The target is an HTH cro/C1-type domain-containing protein from Pseudomonadota: MNFILLDDTDVSQAYATYLRELRQRAKLSRAALAERSCVPAATIKKFELTGQISFRQLLLLWQTLDSLDRLYQLTQSNNARITTPSSIDEVLKDEF

The starting antibody Fv, numbered sequentially along each chain (H: heavy, L: light, target residues unprefixed): VH: QVQLVQSGAEVKKPGASVKVSCKGSGYTFADYWIHWVRQAPGQRLEWIGEINPYNGKAYYNQKFKGRVTLTVDISASTAYMELSSLRSEDTAVYYCARPLGPIPAAGDLDVWGQGTLVTVSS VL: DVVMTQSPLSLPVTPGEPASISCRSSQSLLDDEGRTYLNWYLQKPGQSPQLLIYGVSDRASGVPDRFSGSGSGTDFTLKISRVEAEDVGVYYCMQSMSLPLTFGQGTKVEIK

Folding the sequences together gives this model.
Amino acid sequence: MNFILLDDTDVSQAYATYLRELRQRAKLSRAALAERSCVPAATIKKFELTGQISFRQLLLLWQTLDSLDRLYQLTQSNNARITTPSSIDEVLKDEF
Amino acid sequence: QVQLVQSGAEVKKPGASVKVSCKGSGYTFADYWIHWVRQAPGQRLEWIGEINPYNGKAYYNQKFKGRVTLTVDISASTAYMELSSLRSEDTAVYYCARPLGPIPAAGDLDVWGQGTLVTVSS
Amino acid sequence: DVVMTQSPLSLPVTPGEPASISCRSSQSLLDDEGRTYLNWYLQKPGQSPQLLIYGVSDRASGVPDRFSGSGSGTDFTLKISRVEAEDVGVYYCMQSMSLPLTFGQGTKVEIK
Repeated sequence: MNFILLDDTDVSQAYATYLRELRQRAKLSRAALAERSCVPAATIKKFELTGQISFRQLLLLWQTLDSLDRLYQLTQSNNARITTPSSIDEVLKDEF
Repeated sequence: QVQLVQSGAEVKKPGASVKVSCKGSGYTFADYWIHWVRQAPGQRLEWIGEINPYNGKAYYNQKFKGRVTLTVDISASTAYMELSSLRSEDTAVYYCARPLGPIPAAGDLDVWGQGTLVTVSS
Repeated sequence: DVVMTQSPLSLPVTPGEPASISCRSSQSLLDDEGRTYLNWYLQKPGQSPQLLIYGVSDRASGVPDRFSGSGSGTDFTLKISRVEAEDVGVYYCMQSMSLPLTFGQGTKVEIK
């Protein structure tokens, strides 16, 4: 059984493809997206073709075309809710 | 049926403010940007700005810089345009409009409100 | 700002005959992906504008096939193959390539 692991290039290209599709569905040129996101049109083009962009600029494109909530949720536990602690020490003890 | 219904006509004095509402129905309000366009008597259509209801971010025609504010109330499915420091030149019919696609398809303004006449006179 | 210039500004027509409206932009509306950001609207007397054509040549839902759009770059044309009485109103071209969105002066079509 073979398992395929995603690397940084695979994920970068997937994000570029995703945001390009959102831009095209919205019928926005790269220049029009640049005006709304404050990411230069040349940077958007490079990103769409190569997957290369700074993280800050990716967030600026994302918030223009989609919701940052999904990206924010990736930094949160996908597990059960954190119980309300009686002290900071109880928060630090939760290990899963 | 997809509709945009605007608030009624307003008569204002110079220096006052006006706030026009635009209520969307028949669709998921947060999925579509709202554009605002005005038309002074005998003049061409003039784009004022647009707002993304999803994050509340607005973009303005620089001609109106500092005088126009676009907001949304998602729970009421309503967009608002407030124009301050009114002048007689602001007398116009103000329209809200929604694009064809659910993301900012600037220019494919498919559904229009009925228009709101704002008259500025002393 | 991208300037949109229409001609003619007034177009008297006889029902059943063709009509043609020209629109020119001060910059190219063609992007490097082959998409062109030019739309046409009709504002009938006493009504809100309605979308007729988007993307140069695509008809909006419910728009009769007697309306057609063509053009490229900076020069665009709206044609009505056989004008009907209900086609009277002001026709606007509009660009959506860059902010601010800008409209032409309008072409008033009326029955003579």

All structures here are computed, and each change in binding is a model's judgment of the interface, not a measurement.

## Mutant 1: neighbors in CDR-H3

What happens if we make H:P102K and H:I103Y together? Predicted affinity increases, and this becomes the current lead. H:I103 lay against L22 and A26, whereas the larger tyrosine rests on L65 and D66. Neither residue at H:102 holds a steady contact, but removing proline may reshape the loop, so either replacement could be responsible.

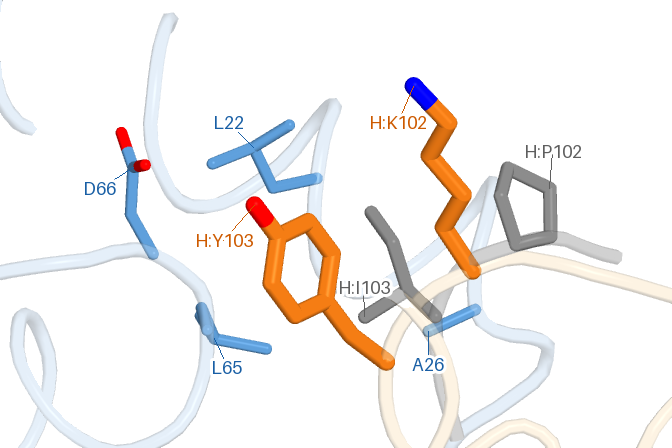
H:I103Y and H:P102K, with old side chains gray, new ones orange, and target residues L22, A26, L65 and D66 blue. Throughout, dashed lines are the polar contacts of just the one model drawn; the text follows the consensus of the predictions, so the two can differ.

## Mutant 2: charge and ring in CDR-L1

How do L:E33Q and L:Y37M fare? The mutant is far less likely to bind, by the model, which cannot place it reliably. Glutamine lacks the charge that paired L:E33 with R20, R23 and R30, while methionine cannot reproduce the tyrosine's hydrogen bond to the S29 backbone. Either loss could matter.

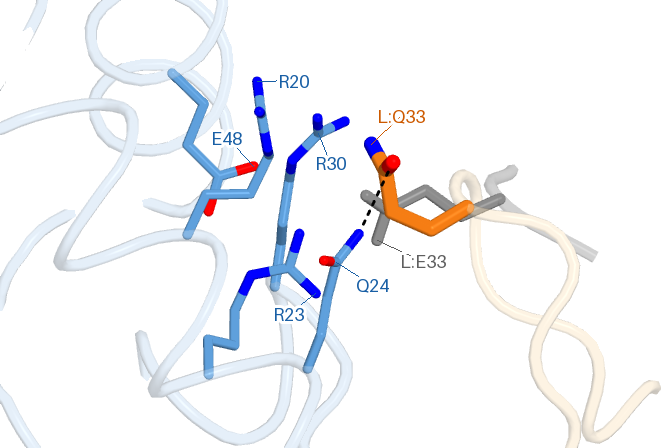
L:E33Q with R20, R23, Q24, R30 and E48.

## Mutant 3: the CDR-H3 backbone

What about H:P104G? It is predicted to boost binding, and we keep it. Proline pressed on L28, and glycine only grazes R25 and A26. Over in CDR-H2, however, H:N55 gains hydrogen bonds to the Q63 and T64 backbone, suggesting that a more flexible loop lets the antibody settle differently.

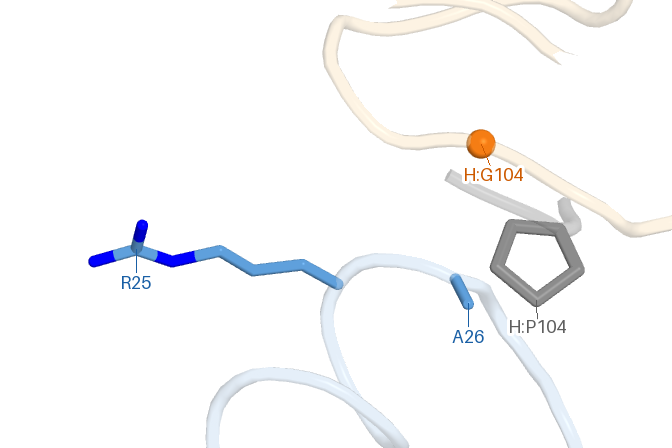
H:P104G near R25 and A26, with the old binder overlaid on the new pose.

## Mutant 4: shorter side chains

Suppose we try H:Y103S with L:E33D? Predicted affinity decreases sharply. Serine only brushes R25, where the tyrosine rests in the current lead. Aspartate keeps the R23 salt bridge but loses those to R20 and R30, probably because it is a carbon shorter.

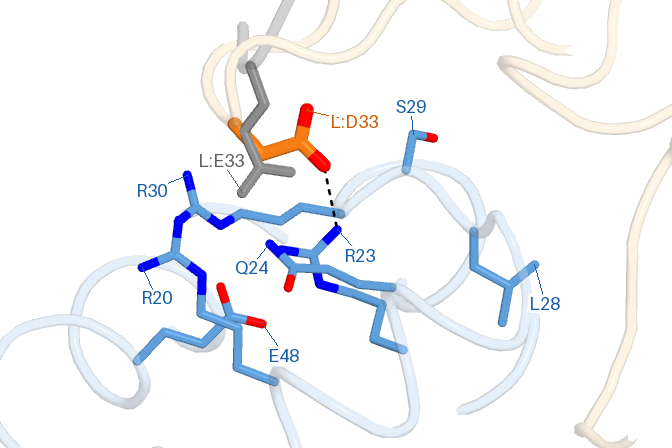
L:E33D among target residues including R20, R23 and R30.

## Mutant 5: a charge reversal

L:R35, in CDR-L1, sits beside the positive K27, so what should L:R35E do? It is expected to hurt. Arginine leaned on K27 despite their like charges, while glutamate finds no lasting partner. H:N55 also loses its bonds to T64 and D66, so the cost may come from a wider shift.

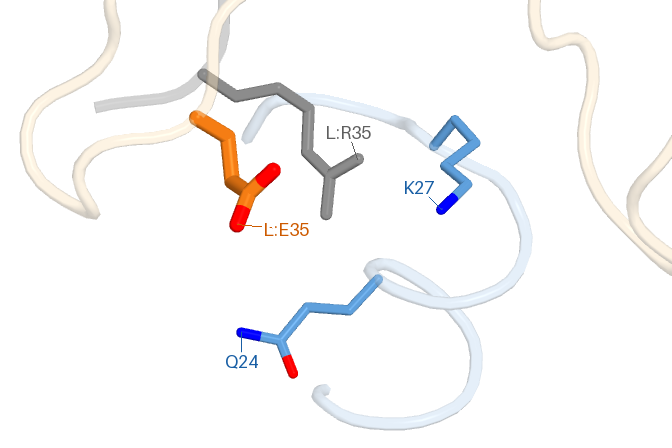
L:R35E with Q24 and K27.

## Mutant 6: size in CDR-H3

How does the interface respond to H:A106W? This is a much poorer predicted binder. Alanine nestled against K27, its backbone hydrogen-bonded to that of A26. Tryptophan merely skims A26, presumably because its bulk holds the backbones apart.

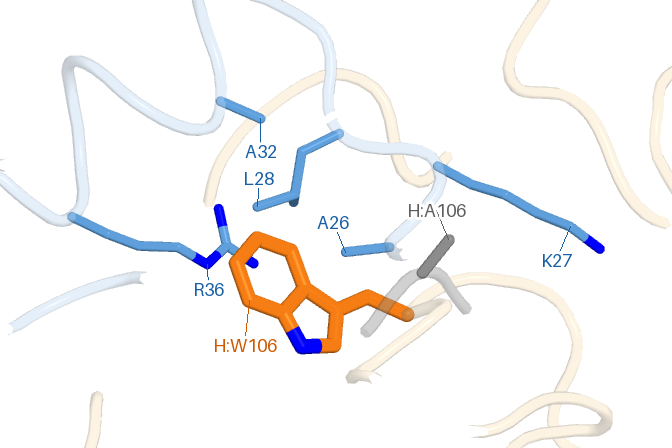
H:A106W with A26, K27, L28, A32 and R36.

## Mutant 7: beside R36 and K27

What do you expect from H:Y59E in CDR-H2 with L:R35Y? The pair is predicted to diminish binding greatly. Both positions keep their partners, R36 and K27 respectively, but the glutamate forms no salt bridge. H:Y54 slips off D66 and H:N55 loses its bonds to T64 and D66, which may account for the decline.

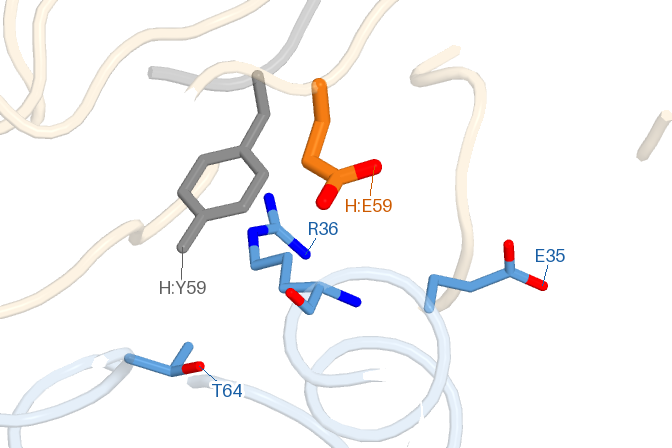
H:Y59E with E35, R36 and T64.

## Mutant 8: a pair in CDR-L3

Where do L:M97Y and L:L99I take us? To a better predicted binder, so both are carried forward. The local contacts explain little: tyrosine, like methionine, hardly meets the target, and isoleucine keeps the backbone hydrogen bond to E35 while leaving R36. Farther off, H:N52 gains a bond to the T64 backbone.

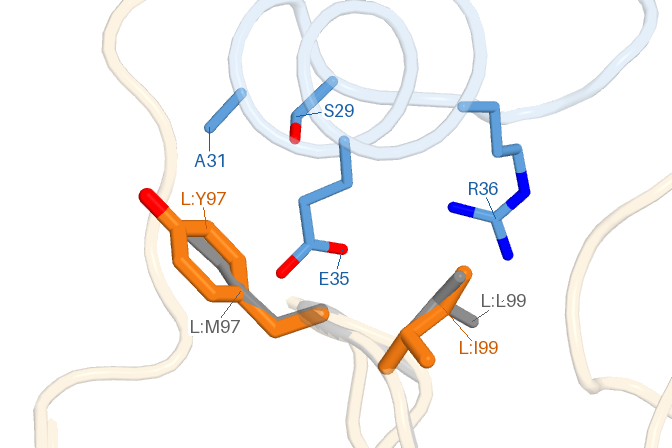
L:L99I and L:M97Y with S29, A31, E35 and R36.

## Mutant 9: small polar residues

What if we combine H:K57N, H:A106D and L:Y97D? The mutant is more likely to bind, by the model, and becomes the current lead. Glancing contacts turn into hydrogen bonds, from H:N57 in CDR-H2 to the Q63 backbone and from L:D97 to S29. H:D106 preserves alanine's contacts with A26 and K27, and L:S98 gains a bond to E35. Added acids plausibly suit this basic surface, though no single replacement can be credited.

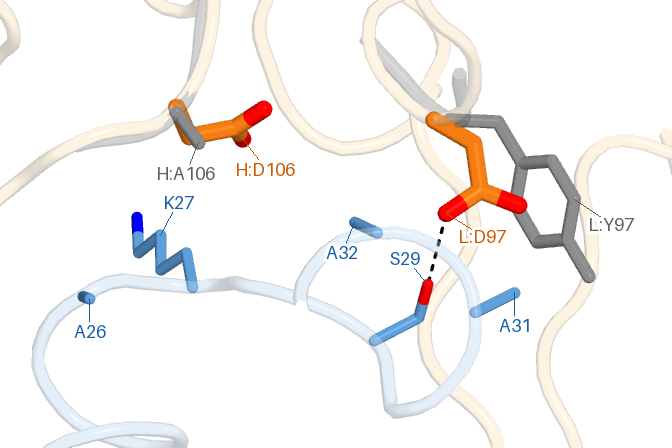
H:A106D and L:Y97D with A26, K27, S29, A31 and A32.

## Mutant 10: leucine and tyrosine

And H:N55L with L:D97Y? Predicted affinity decreases. Leucine lies against L65, D66 and S67, but its hydrocarbon side chain cannot make asparagine's hydrogen bonds to the Q63, T64 and D66 backbone. Tyrosine likewise exchanges the S29 bond for contact with A31. Packing seems a poor substitute here.

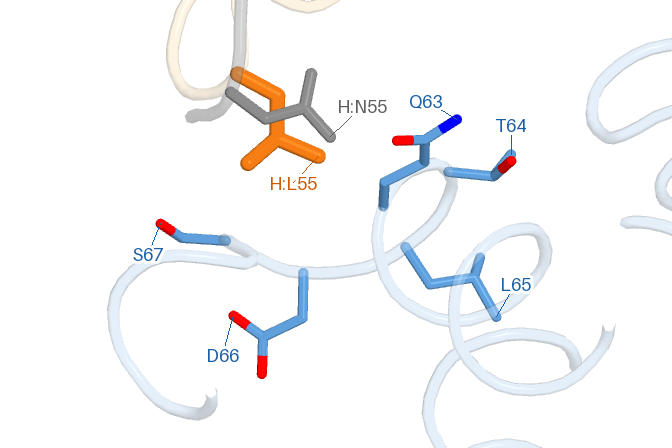
H:N55L with the target stretch from Q63 to S67.

## Mutant 11: across the heavy chain

What follows from H:Y54K and H:G104P? Together they are expected to hurt badly. Lysine keeps the tyrosine's contact with D66 but not S67. Proline, like glycine, makes only faint contact, yet its neighbor H:A105 loses a backbone hydrogen bond to A26. That fits the idea that this loop needs glycine's freedom, although the lysine may share the blame.

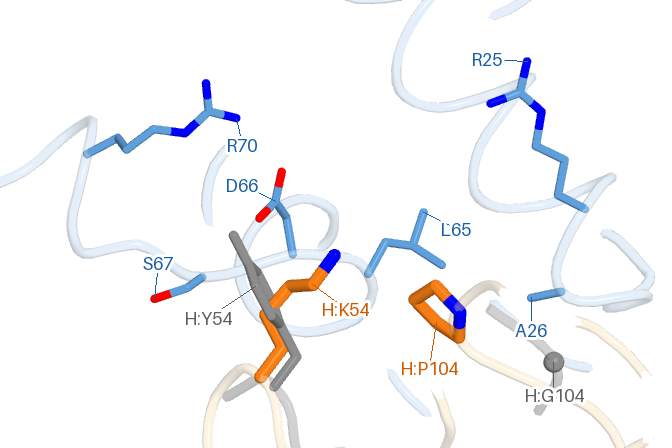
H:Y54K and H:G104P with target residues including R25, A26, D66 and S67.

## Mutant 12: amide to hydrocarbon

How does H:N52L in CDR-H2 compare with the current lead? It is less likely to bind, by the model. Asparagine bonded to the T64 backbone, whereas leucine only brushes T64 and L65, and H:W33 also comes away from R36. The sizes are similar, so the polar amide is probably what counts.

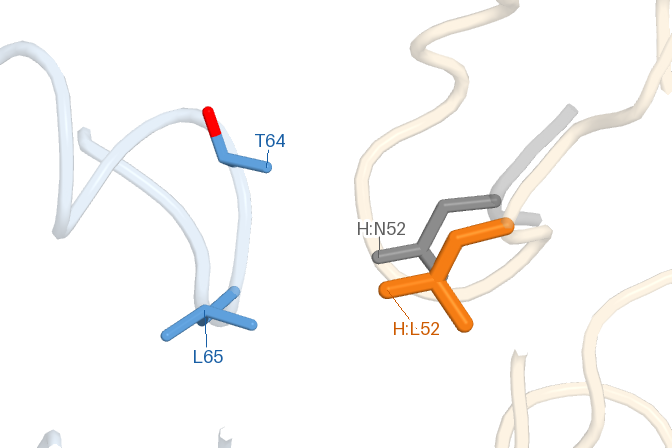
H:N52L with T64 and L65.

## Mutant 13: tyrosines around K27

What comes of adding one ring and removing another, with H:L100Y and L:Y37T? We get a poorer predicted binder. The new tyrosine in CDR-H3 engages K27 no more than leucine did. Threonine, apparently too short, gives up the packing and hydrogen bond that L:Y37 made with S29.

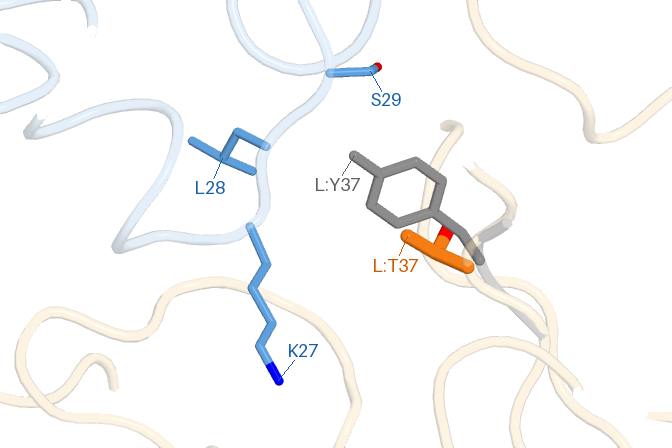
L:Y37T with K27, L28 and S29.

## Mutant 14: serine in CDR-H2

What does H:N57S do? Predicted affinity is essentially unchanged, and the current lead stays. Serine remains near Q63 without asparagine's hydrogen bond to its backbone, which suggests that this particular bond adds little.

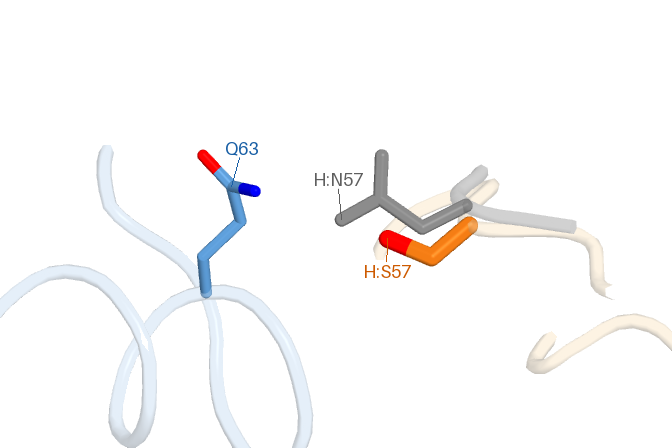
H:N57S with Q63.

## Mutant 15: close chemical relatives

How about L:E33D with L:I99L? They are predicted to diminish binding. Leucine matches isoleucine's contacts with E35 and R36. Aspartate still pairs with R23 and R30 but misses R20 and Q24, again hinting that length matters. However, L:D97 and L:S98 also lose hydrogen bonds, so the cause is not isolated.

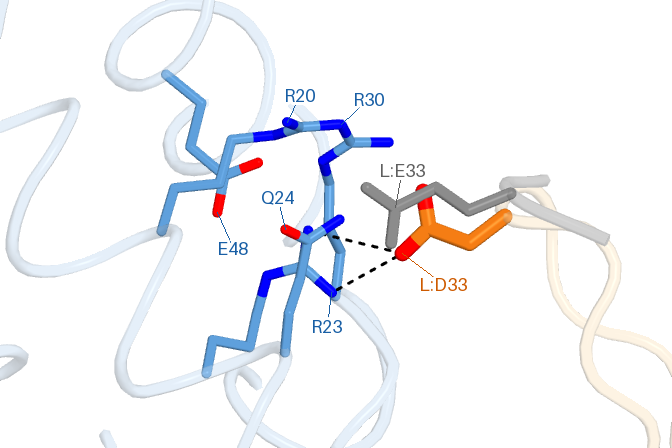
L:E33D with R20, R23, Q24, R30 and E48.

## Mutant 16: longer side chains

Which way do H:N55R and L:D97E move things? Predicted affinity decreases. Glutamate retains the S29 hydrogen bond, but arginine engages only Q63, abandoning T64, D66 and S67. H:N52 and H:N57 also lose their bonds to the target backbone, so the long side chain may unsettle CDR-H2.

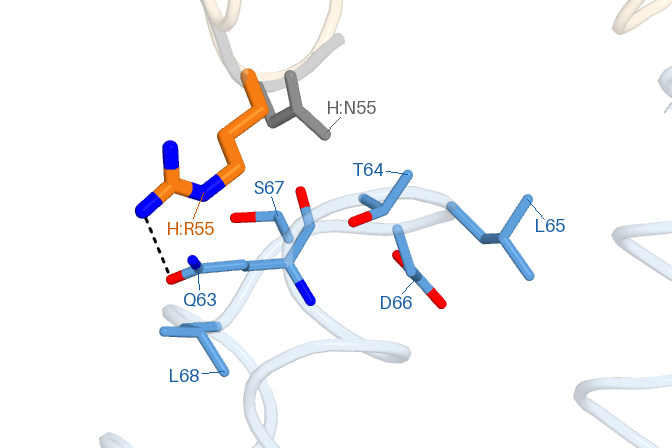
H:N55R with the target stretch from Q63 to L68.

## Mutant 17: tryptophan and threonine

What would you guess for H:Y59W with L:R35T? The mutant is about as likely to bind, by the model, and neither replacement is kept. Tryptophan stays on R36, adding a hydrogen bond to its backbone and contact with T64, while threonine lets go of K27. The effects may cancel, or both may be small.

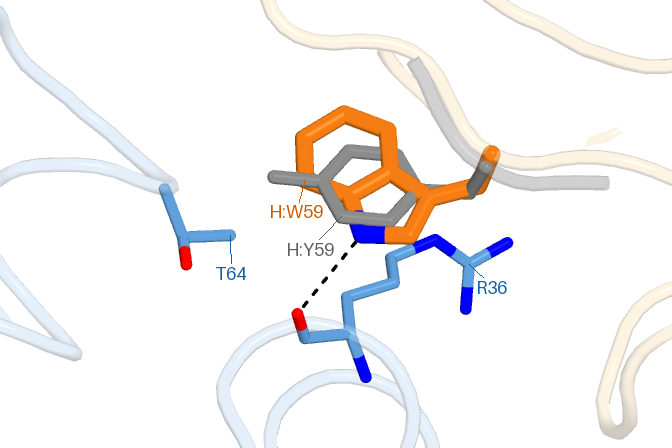
H:Y59W with R36 and T64.

## The resulting design

The best overall is mutant 9, a far better predicted binder than the start. It carries H:K57N, H:P102K, H:I103Y, H:P104G, H:A106D, L:M97D and L:L99I, and its interface is modelled with confidence.

Its sequence: VH: QVQLVQSGAEVKKPGASVKVSCKGSGYTFADYWIHWVRQAPGQRLEWIGEINPYNGNAYYNQKFKGRVTLTVDISASTAYMELSSLRSEDTAVYYCARPLGKYGADGDLDVWGQGTLVTVSS VL: DVVMTQSPLSLPVTPGEPASISCRSSQSLLDDEGRTYLNWYLQKPGQSPQLLIYGVSDRASGVPDRFSGSGSGTDFTLKISRVEAEDVGVYYCMQSDSIPLTFGQGTKVEIK

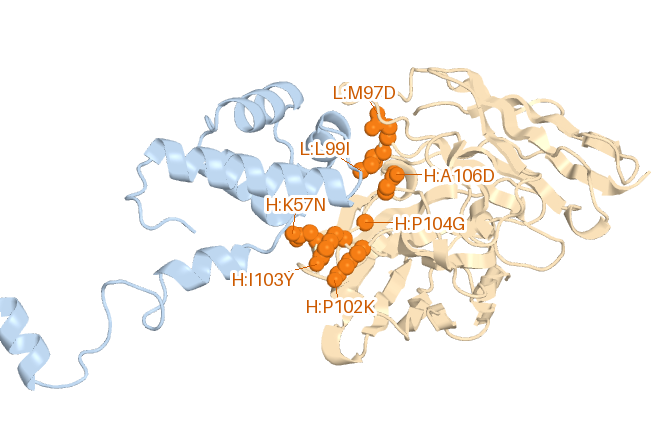
The whole final complex, with the target pale blue, the binder pale orange and side chains that differ from the start as orange spheres.

So what does this target want from a binder? The predictions favor acids that reach its basic residues: H:E50 for R36, H:D108 for K27, L:D32 for R30, and glutamate at L:33 for R20, R23 and R30. They favor compact amides at H:52 and H:55, bonding to the backbone from Q63 to D66, while H:57 also accepts serine. Aromatic packing comes from H:W33 and H:Y59 on R36, H:Y54 on D66 and S67, H:Y103 on R25 and L:Y37 on S29. In CDR-L3, L:D97 bonds to S29, and L:S98 and L:I99 hold E35. Beside A26, the model prefers glycine at H:104 and a small residue at H:106.

The predictions argue against proline at H:104, great bulk at H:106, leucine at H:52 and glutamate at L:35, however inviting K27 looks. Less firmly, since the evidence comes from paired replacements, they also discourage shortening or neutralizing L:E33, removing the ring of L:Y37, and putting leucine or arginine at H:55.